A nanobody against a polymorphic toxin domain

A methionine, the very first residue of the target chain, lies at one edge of this site, beside a β-strand and the helices that flank it. The target is a polymorphic toxin type 43 domain-containing protein from Burkholderiaceae, possibly one domain of it. All structures and binding outcomes here come from computer prediction, and none has been measured in the laboratory.

Target sequence: MKNYYPSGGGVEFVYDPTTSTFAVGAPKAGLFDGSPHQKLVQSIGAKDGNVVGGTFSRAPDGSIITTENSGHYGQNWTPQIEKQFQEWLSKRVGVTVNHQRWGSR

Starting nanobody: QVQLVESGGGLVQAGGSLRLSCVVSGSISSNYAMGWYRQAPGKQRELVAAIESDGSINYVDSVKGRFTISKDNAKKTVYLQMNSLKPEDTADYFCNLEIYDDFLRIVWGQGTQVTVSS

Predicted starting complex, target first:
Amino acid sequence: MKNYYPSGGGVEFVYDPTTSTFAVGAPKAGLFDGSPHQKLVQSIGAKDGNVVGGTFSRAPDGSIITTENSGHYGQNWTPQIEKQFQEWLSKRVGVTVNHQRWGSR
Amino acid sequence: QVQLVESGGGLVQAGGSLRLSCVVSGSISSNYAMGWYRQAPGKQRELVAAIESDGSINYVDSVKGRFTISKDNAKKTVYLQMNSLKPEDTADYFCNLEIYDDFLRIVWGQGTQVTVSS
Repeated sequence: MKNYYPSGGGVEFVYDPTTSTFAVGAPKAGLFDGSPHQKLVQSIGAKDGNVVGGTFSRAPDGSIITTENSGHYGQNWTPQIEKQFQEWLSKRVGVTVNHQRWGSR
Repeated sequence: QVQLVESGGGLVQAGGSLRLSCVVSGSISSNYAMGWYRQAPGKQRELVAAIESDGSINYVDSVKGRFTISKDNAKKTVYLQMNSLKPEDTADYFCNLEIYDDFLRIVWGQGTQVTVSS
């Protein structure tokens, strides 16, 4: 995953904090149904209520930028999940993760 | 959907050996990385050994020379041969898979307990 650089302005991701299961990118048409985030949730077999979602991109310095921009899963973020996710992802990739909160949280 | 099933854990005396297996079920590409992680009570889950998608292998320093990771691509199985086991190796051992299809997934098995008695 260290060399994963999605093209463009970023791609959708989902994370299940109960299992540390993660998916990022765009599944091919016809494999799963629903919104981009819903397709990723199906791909890892997660339950909607357990999952957080957003967008993933790489900054020019190689750090990761994540958002909470998900219509289905953006409201599930908590400070505890943010801390867990940021620590987990930064350790796994070996780079800084800059997580951008959405709204008033 | 992809599932990982670990096996081979158990109780063993210090100095003994165990071989862990992790079988991948479901349809995946051949482009994946696999690893073993462990979690002792009250500690965070830590990497033990990994095979990257390019075939490169990494170990945590505390297991080098004692543990060997290997895979069988035809069986979609990864192994962890654990020799010269110590009580501090006692943990739940988790298989991890990083799949590089048209999108990236990171999935976990449910774990297998290894207990090393002194």

Numbering is sequential along each chain and follows no antibody scheme. The nanobody lays its third binding loop, CDR3, along the target strand from Ser20 to Val24. Each variant is compared with the template, the best design up to that point.

The first variant puts proline in place of Asp102 and phenylalanine in place of Leu104, both in CDR3. Asp102 rests on the target's Pro27 and Lys28, hydrogen-bonding to the latter's backbone. Leu104 contacts the target's Met1, Tyr4 and Val24 and pairs its backbone with Val24. Predicted affinity falls sharply, and no reliable binding geometry emerges. Proline may constrain the loop and the ring may fit poorly, but this variant cannot separate the two effects.

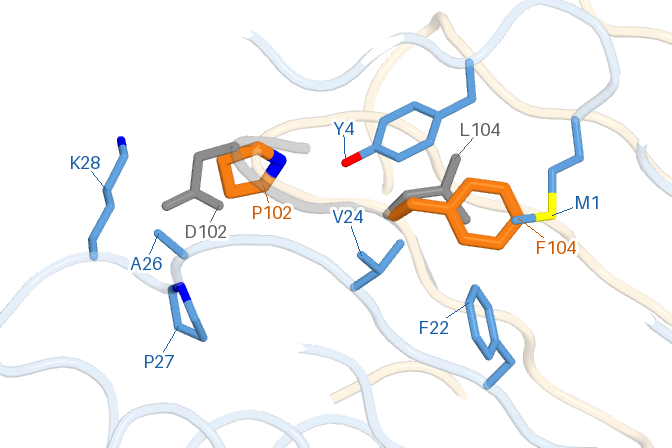
Proline for Asp102 and phenylalanine for Leu104 near the target's Met1, Val24 and Lys28, with old side chains gray, new ones orange and target residues blue. Dashes in these pictures mark polar contacts in a single prediction; only those that persist from model to model count as bonds in the text.

Tryptophan in place of Leu104 changes only the side chain that meets the target's Met1, Tyr4 and Val24. The variant underperforms in silico. Its placement on the target is uncertain, which suggests that a broad, rigid ring suits this spot less well than leucine.

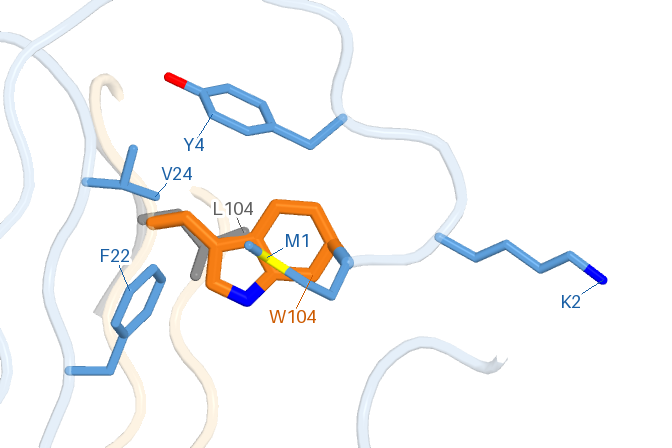
Tryptophan for Leu104, with the target's Met1, Tyr4, Phe22 and Val24.

Asparagine in place of Asp102 removes a negative charge beside the target's Pro27 and Lys28. The prediction is essentially unchanged, and the template stays. Asn102 touches both residues but hydrogen-bonds to the backbone of Ala26 instead of Lys28. The charge appears dispensable, even next to a lysine.

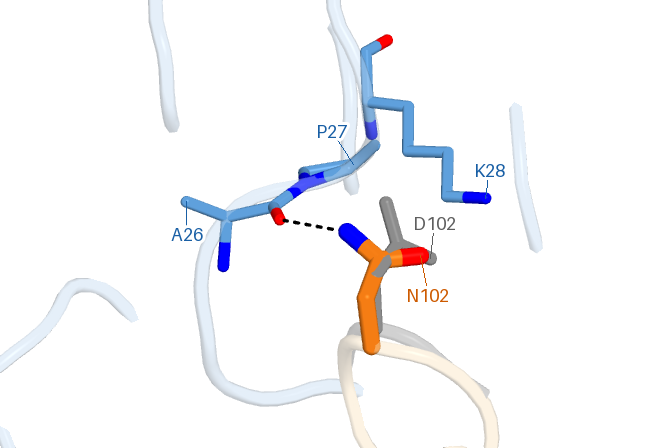
Asparagine for Asp102, with the target's Ala26, Pro27 and Lys28.

Arg105 of CDR3 lies against Ala23 on the target strand and Ser43 and Ile44 on a helix. With leucine in its place, the design comes out far behind in the prediction and has no dependable docked position. A short, branched hydrocarbon evidently cannot stand in for arginine's long chain and polar tip.

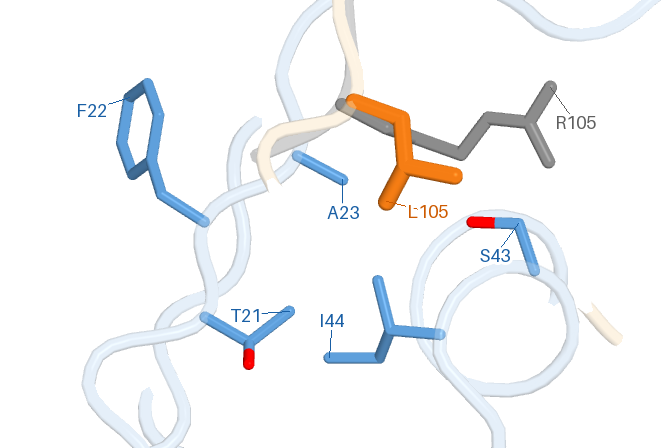
Leucine for Arg105, with the target's Ala23, Ser43 and Ile44.

Another variant combines tyrosine in place of Leu104 with methionine in place of Arg105, altering the contacts with the target's Met1, Tyr4 and Val24 and with its Ala23, Ser43 and Ile44. It is expected to be a much weaker binder, and its arrangement on the target is unresolved. Either the aromatic ring or the loss of arginine could be responsible.

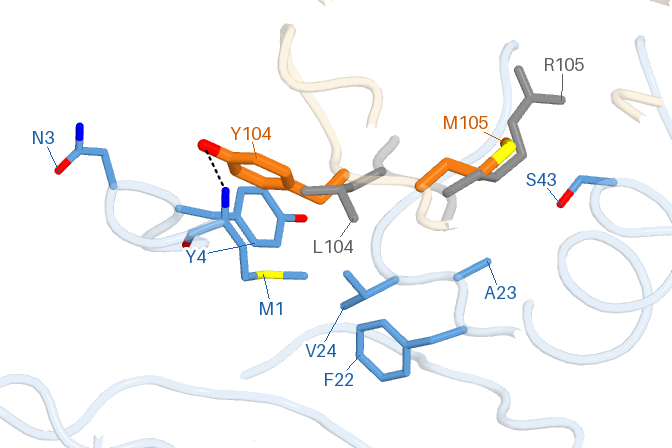
Tyrosine for Leu104 and methionine for Arg105, with the target's Met1, Tyr4, Ala23, Val24 and Ser43.

Aspartate in place of Leu104, beside the target's Met1, Tyr4 and Val24, comes with valine in place of Ile106. That CDR3 isoleucine pairs its backbone with the target's Phe22 and leans on Phe22, Trp88 and Arg92. The pair scores far below the template in the prediction and yields no trustworthy complex. A carboxylate among hydrophobic groups is probably costly, though the shorter valine may contribute.

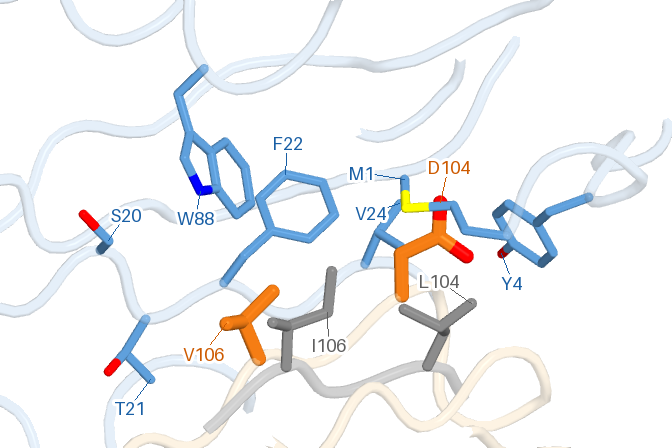
Aspartate for Leu104 and valine for Ile106, overlaid on the earlier design's pose, with the target's Met1, Tyr4, Phe22, Val24 and Trp88.

Leucine in place of Phe103 removes a CDR3 ring that touches the target's Gly25, Pro27, Phe32, Leu40 and Ser43. Predicted affinity holds about level, and the mutation is not kept. Leu103 loses Phe32 and Ser43, retains the others and adds Ala26, so a nonaromatic hydrophobe seems sufficient here.

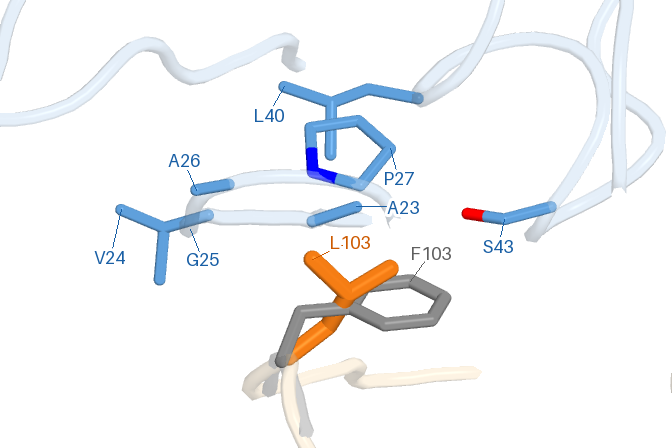
Leucine for Phe103, with the target's Gly25, Ala26, Pro27, Leu40 and Ser43.

Isoleucine in place of Leu104 moves the branch point of the side chain facing the target's Met1, Tyr4 and Val24. This variant comes out ahead in the prediction and becomes the template. Ile104 keeps Met1, Tyr4 and the backbone bond to Val24, with no new partner. Residues branched at the β-carbon favor extended backbones, so isoleucine may steady the pairing with the target strand.

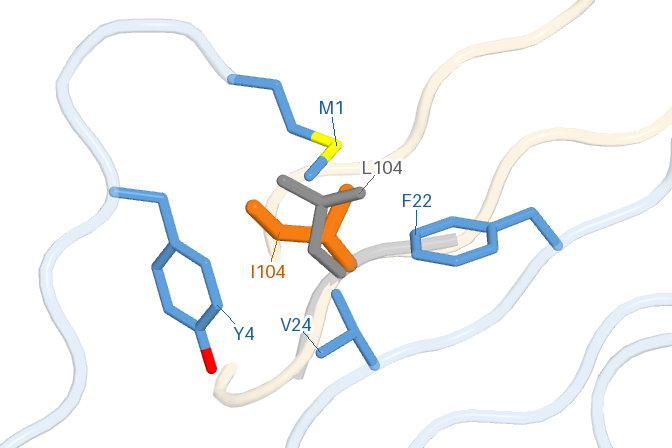
Isoleucine for Leu104, with the target's Met1, Tyr4, Phe22 and Val24.

Histidine in place of Tyr100 shrinks a CDR3 side chain that, in this template, only grazes the target's Met1. Predicted affinity rises, and His100 is carried forward with Ile104. The histidine is just as marginal a partner for Met1, so the contacts do not explain the gain.

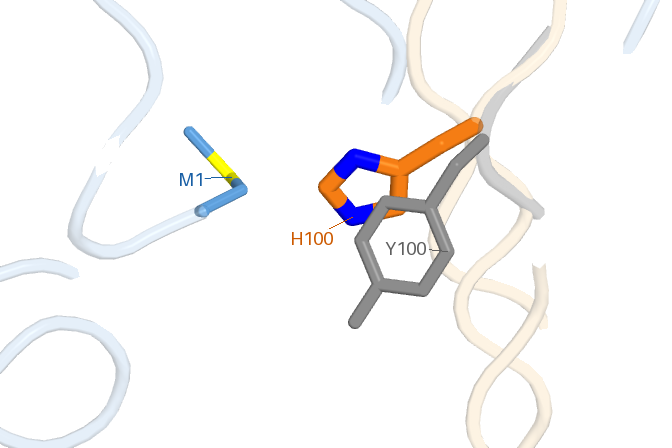
Histidine for Tyr100, with the target's Met1.

In the second binding loop, CDR2, tryptophan in place of Ala50 adds bulk where there is no persistent target contact. The variant ties with the template in silico and is set aside. Trp50 just brushes the target's Arg92, while the binder's Val107 loses touch with Thr21 and Ile44. Any benefit may be offset by that loss.

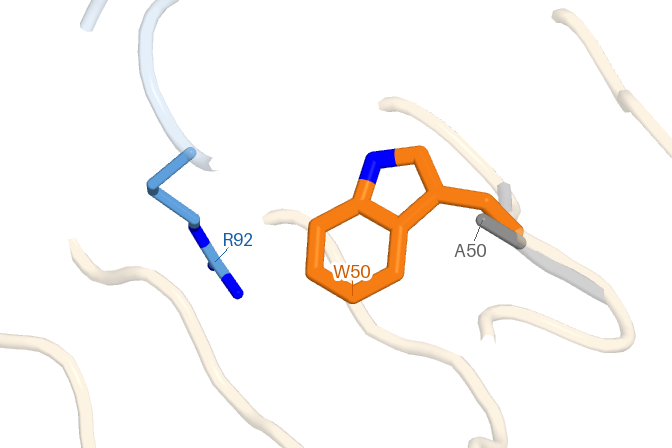
Tryptophan for Ala50, with the target's Arg92.

Phenylalanine in place of Ile104 puts a ring where the template touches the target's Met1 and Tyr4. The result is expected to be a far weaker binder. Phe104 keeps Met1 and the backbone bond and reaches Phe22 and Val24, but gives up Tyr4, and the binder's Val107 leaves Thr21 and Ile44. The ring may force the loop to sit differently along the strand.

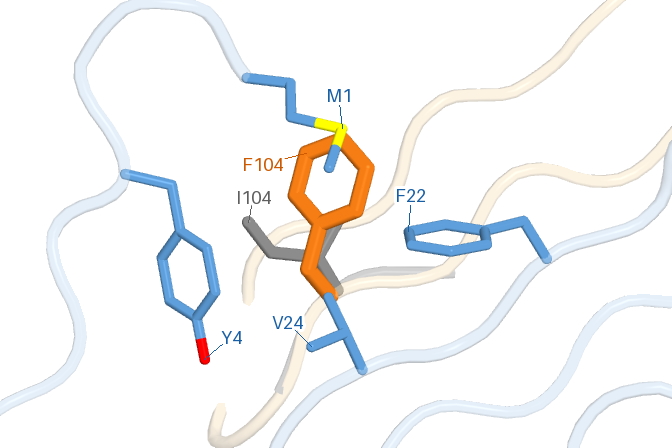
Phenylalanine for Ile104, with the target's Met1, Tyr4, Phe22 and Val24.

Lysine in place of Arg105 preserves the positive charge next to the target's Ser43 and Ile44. Computed affinity falls steeply. Lys105 touches the same residues, although the binder's Val107 loses Ile44, and these small shifts hardly account for the drop. Taken with the leucine result, it suggests a need for arginine's reach or flat guanidinium group, beyond charge alone.

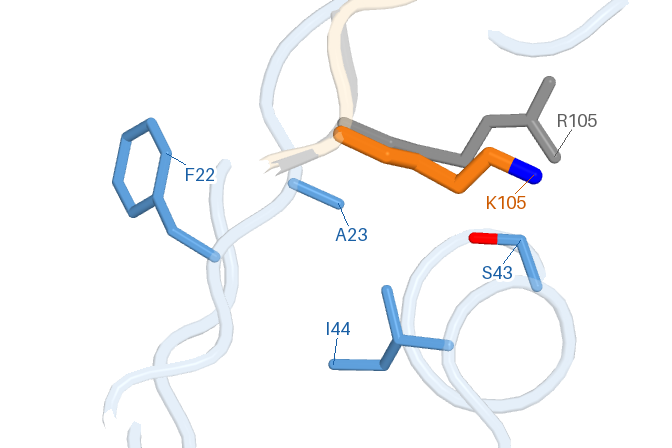
Lysine for Arg105, with the target's Ala23, Ser43 and Ile44.

Leucine in place of Ile104 restores the starting residue beside the target's Met1 and Tyr4, now with His100 present. It scores below the template in the prediction. Leu104 keeps both contacts and adds Phe22 and Val24, so touching more of the target is no guarantee of improvement. Isoleucine's backbone preference remains a plausible explanation.

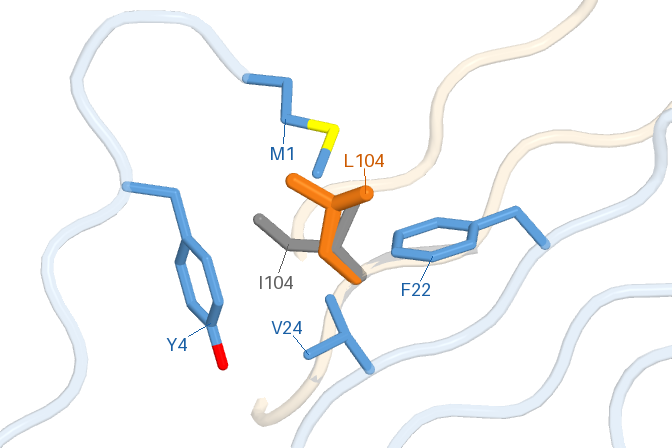
Leucine for Ile104, with the target's Met1, Tyr4, Phe22 and Val24.

Asparagine in place of Asp102 returns on this template, where the aspartate touches only the target's Lys28. It comes out level in the prediction, and Asp102 stays. Asn102 adds Pro27 and a hydrogen bond to the backbone of Ala26, but such contacts at the loop's turn seem to count for little.

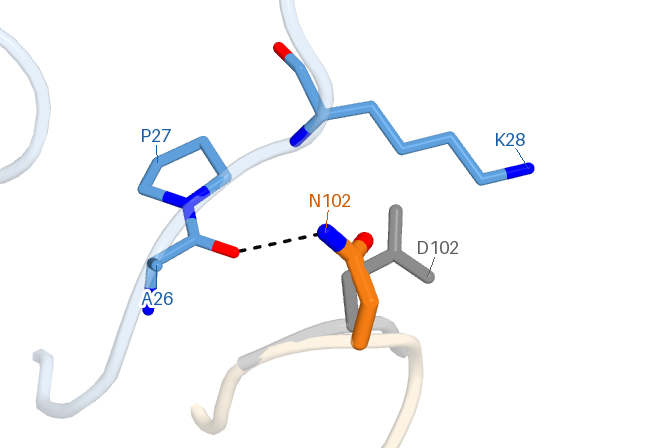
Asparagine for Asp102, with the target's Ala26, Pro27 and Lys28.

Tryptophan in place of Ala50, which has no lasting target contact, is now paired with glutamine in place of Ile106, which meets the target's Phe22, Trp88 and Arg92. The variant outperforms the template in silico and replaces it. The nanobody shifts, and Gln106 leaves Arg92, keeps Trp88 and the pairing with Phe22, and adds a side-chain hydrogen bond to the Phe22 backbone. The target's Arg92 trades hydrogen bonds with the binder's Tyr37 and Asn96 for packing against Trp50 and a salt bridge with Glu52, while Tyr37 hydrogen-bonds to Trp88. Since Trp50 alone makes no difference, the gain appears to need glutamine, whose amide can satisfy the strand's edge. Whether it also needs Trp50 is untested.

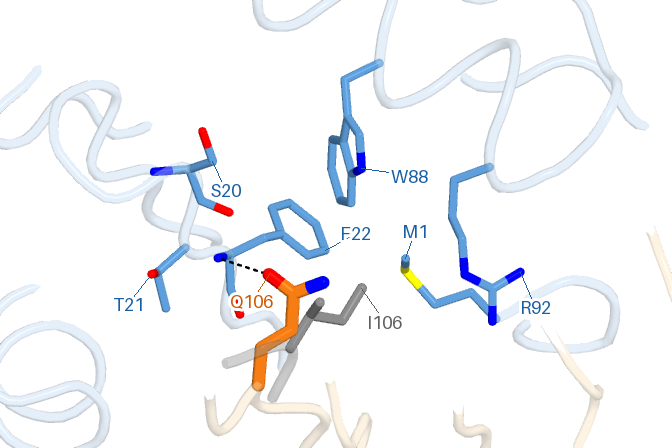
Glutamine for Ile106, with the target's Phe22, Trp88 and Arg92.

Lysine in place of Asp102, beside the target's Lys28, is combined with leucine in place of Gln106, which touches the target's Phe22 and Trp88. The design comes out far behind in the prediction. Leu106 keeps the backbone pairing and reaches Arg92 but cannot make the side-chain hydrogen bond, and the binder's Tyr37 and Trp50 lose Trp88 and Arg92, respectively. Lys102 still meets Lys28, bringing like charges together. Lost hydrogen bonding, repulsion or both could explain the fall.

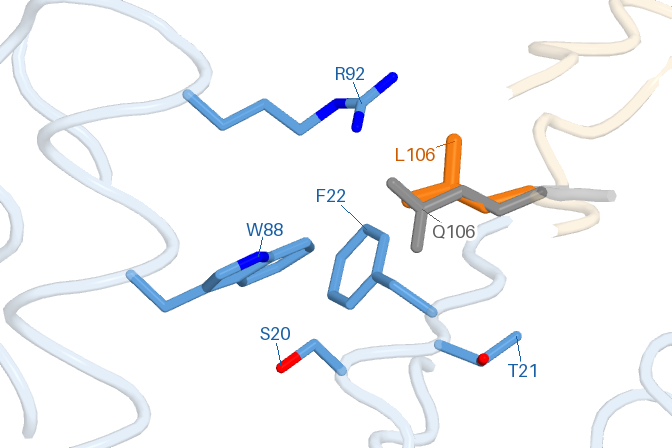
Leucine for Gln106, with the target's Phe22, Trp88 and Arg92.

The best design overall carries Trp50, His100, Ile104 and Gln106. It is predicted to bind far better than the starting nanobody, with a confidently modelled interface.

Final nanobody: QVQLVESGGGLVQAGGSLRLSCVVSGSISSNYAMGWYRQAPGKQRELVAWIESDGSINYVDSVKGRFTISKDNAKKTVYLQMNSLKPEDTADYFCNLEIHDDFIRQVWGQGTQVTVSS

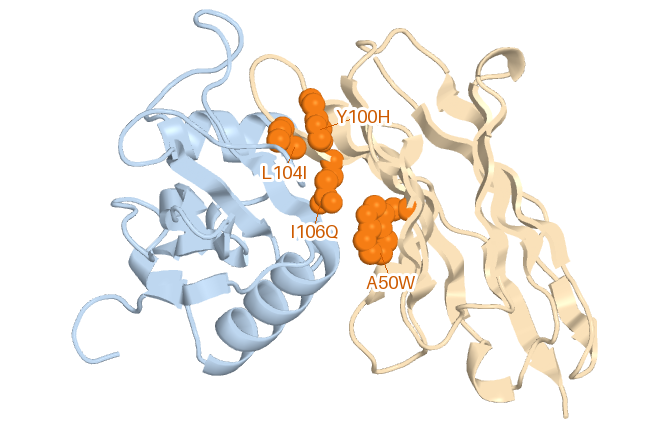
The whole final complex, with the target pale blue, the binder pale orange and side chains that differ from the start as orange spheres.

On this target, the predictions favor a CDR3 that pairs its backbone with Phe22 and Val24 through binder positions 106 and 104. Position 104, against the target's Met1 and Tyr4, does best with isoleucine, and position 105, by the target's Ser43, with arginine. Glutamine is favored at 106 in the company of Trp50, an arrangement in which the binder's Tyr37 holds the target's Trp88 and its Trp50, Glu52 and Glu98 surround Arg92. Position 103 accepts phenylalanine or leucine, 102 accepts aspartate or asparagine, and 100 prefers histidine to tyrosine for reasons that remain unclear. The predictions argue against aromatic rings at 104 and against leucine or even lysine at 105. Aspartate at 104, methionine at 105, proline or lysine at 102, and valine or leucine at 106 also warrant caution, though each appears only alongside another mutation.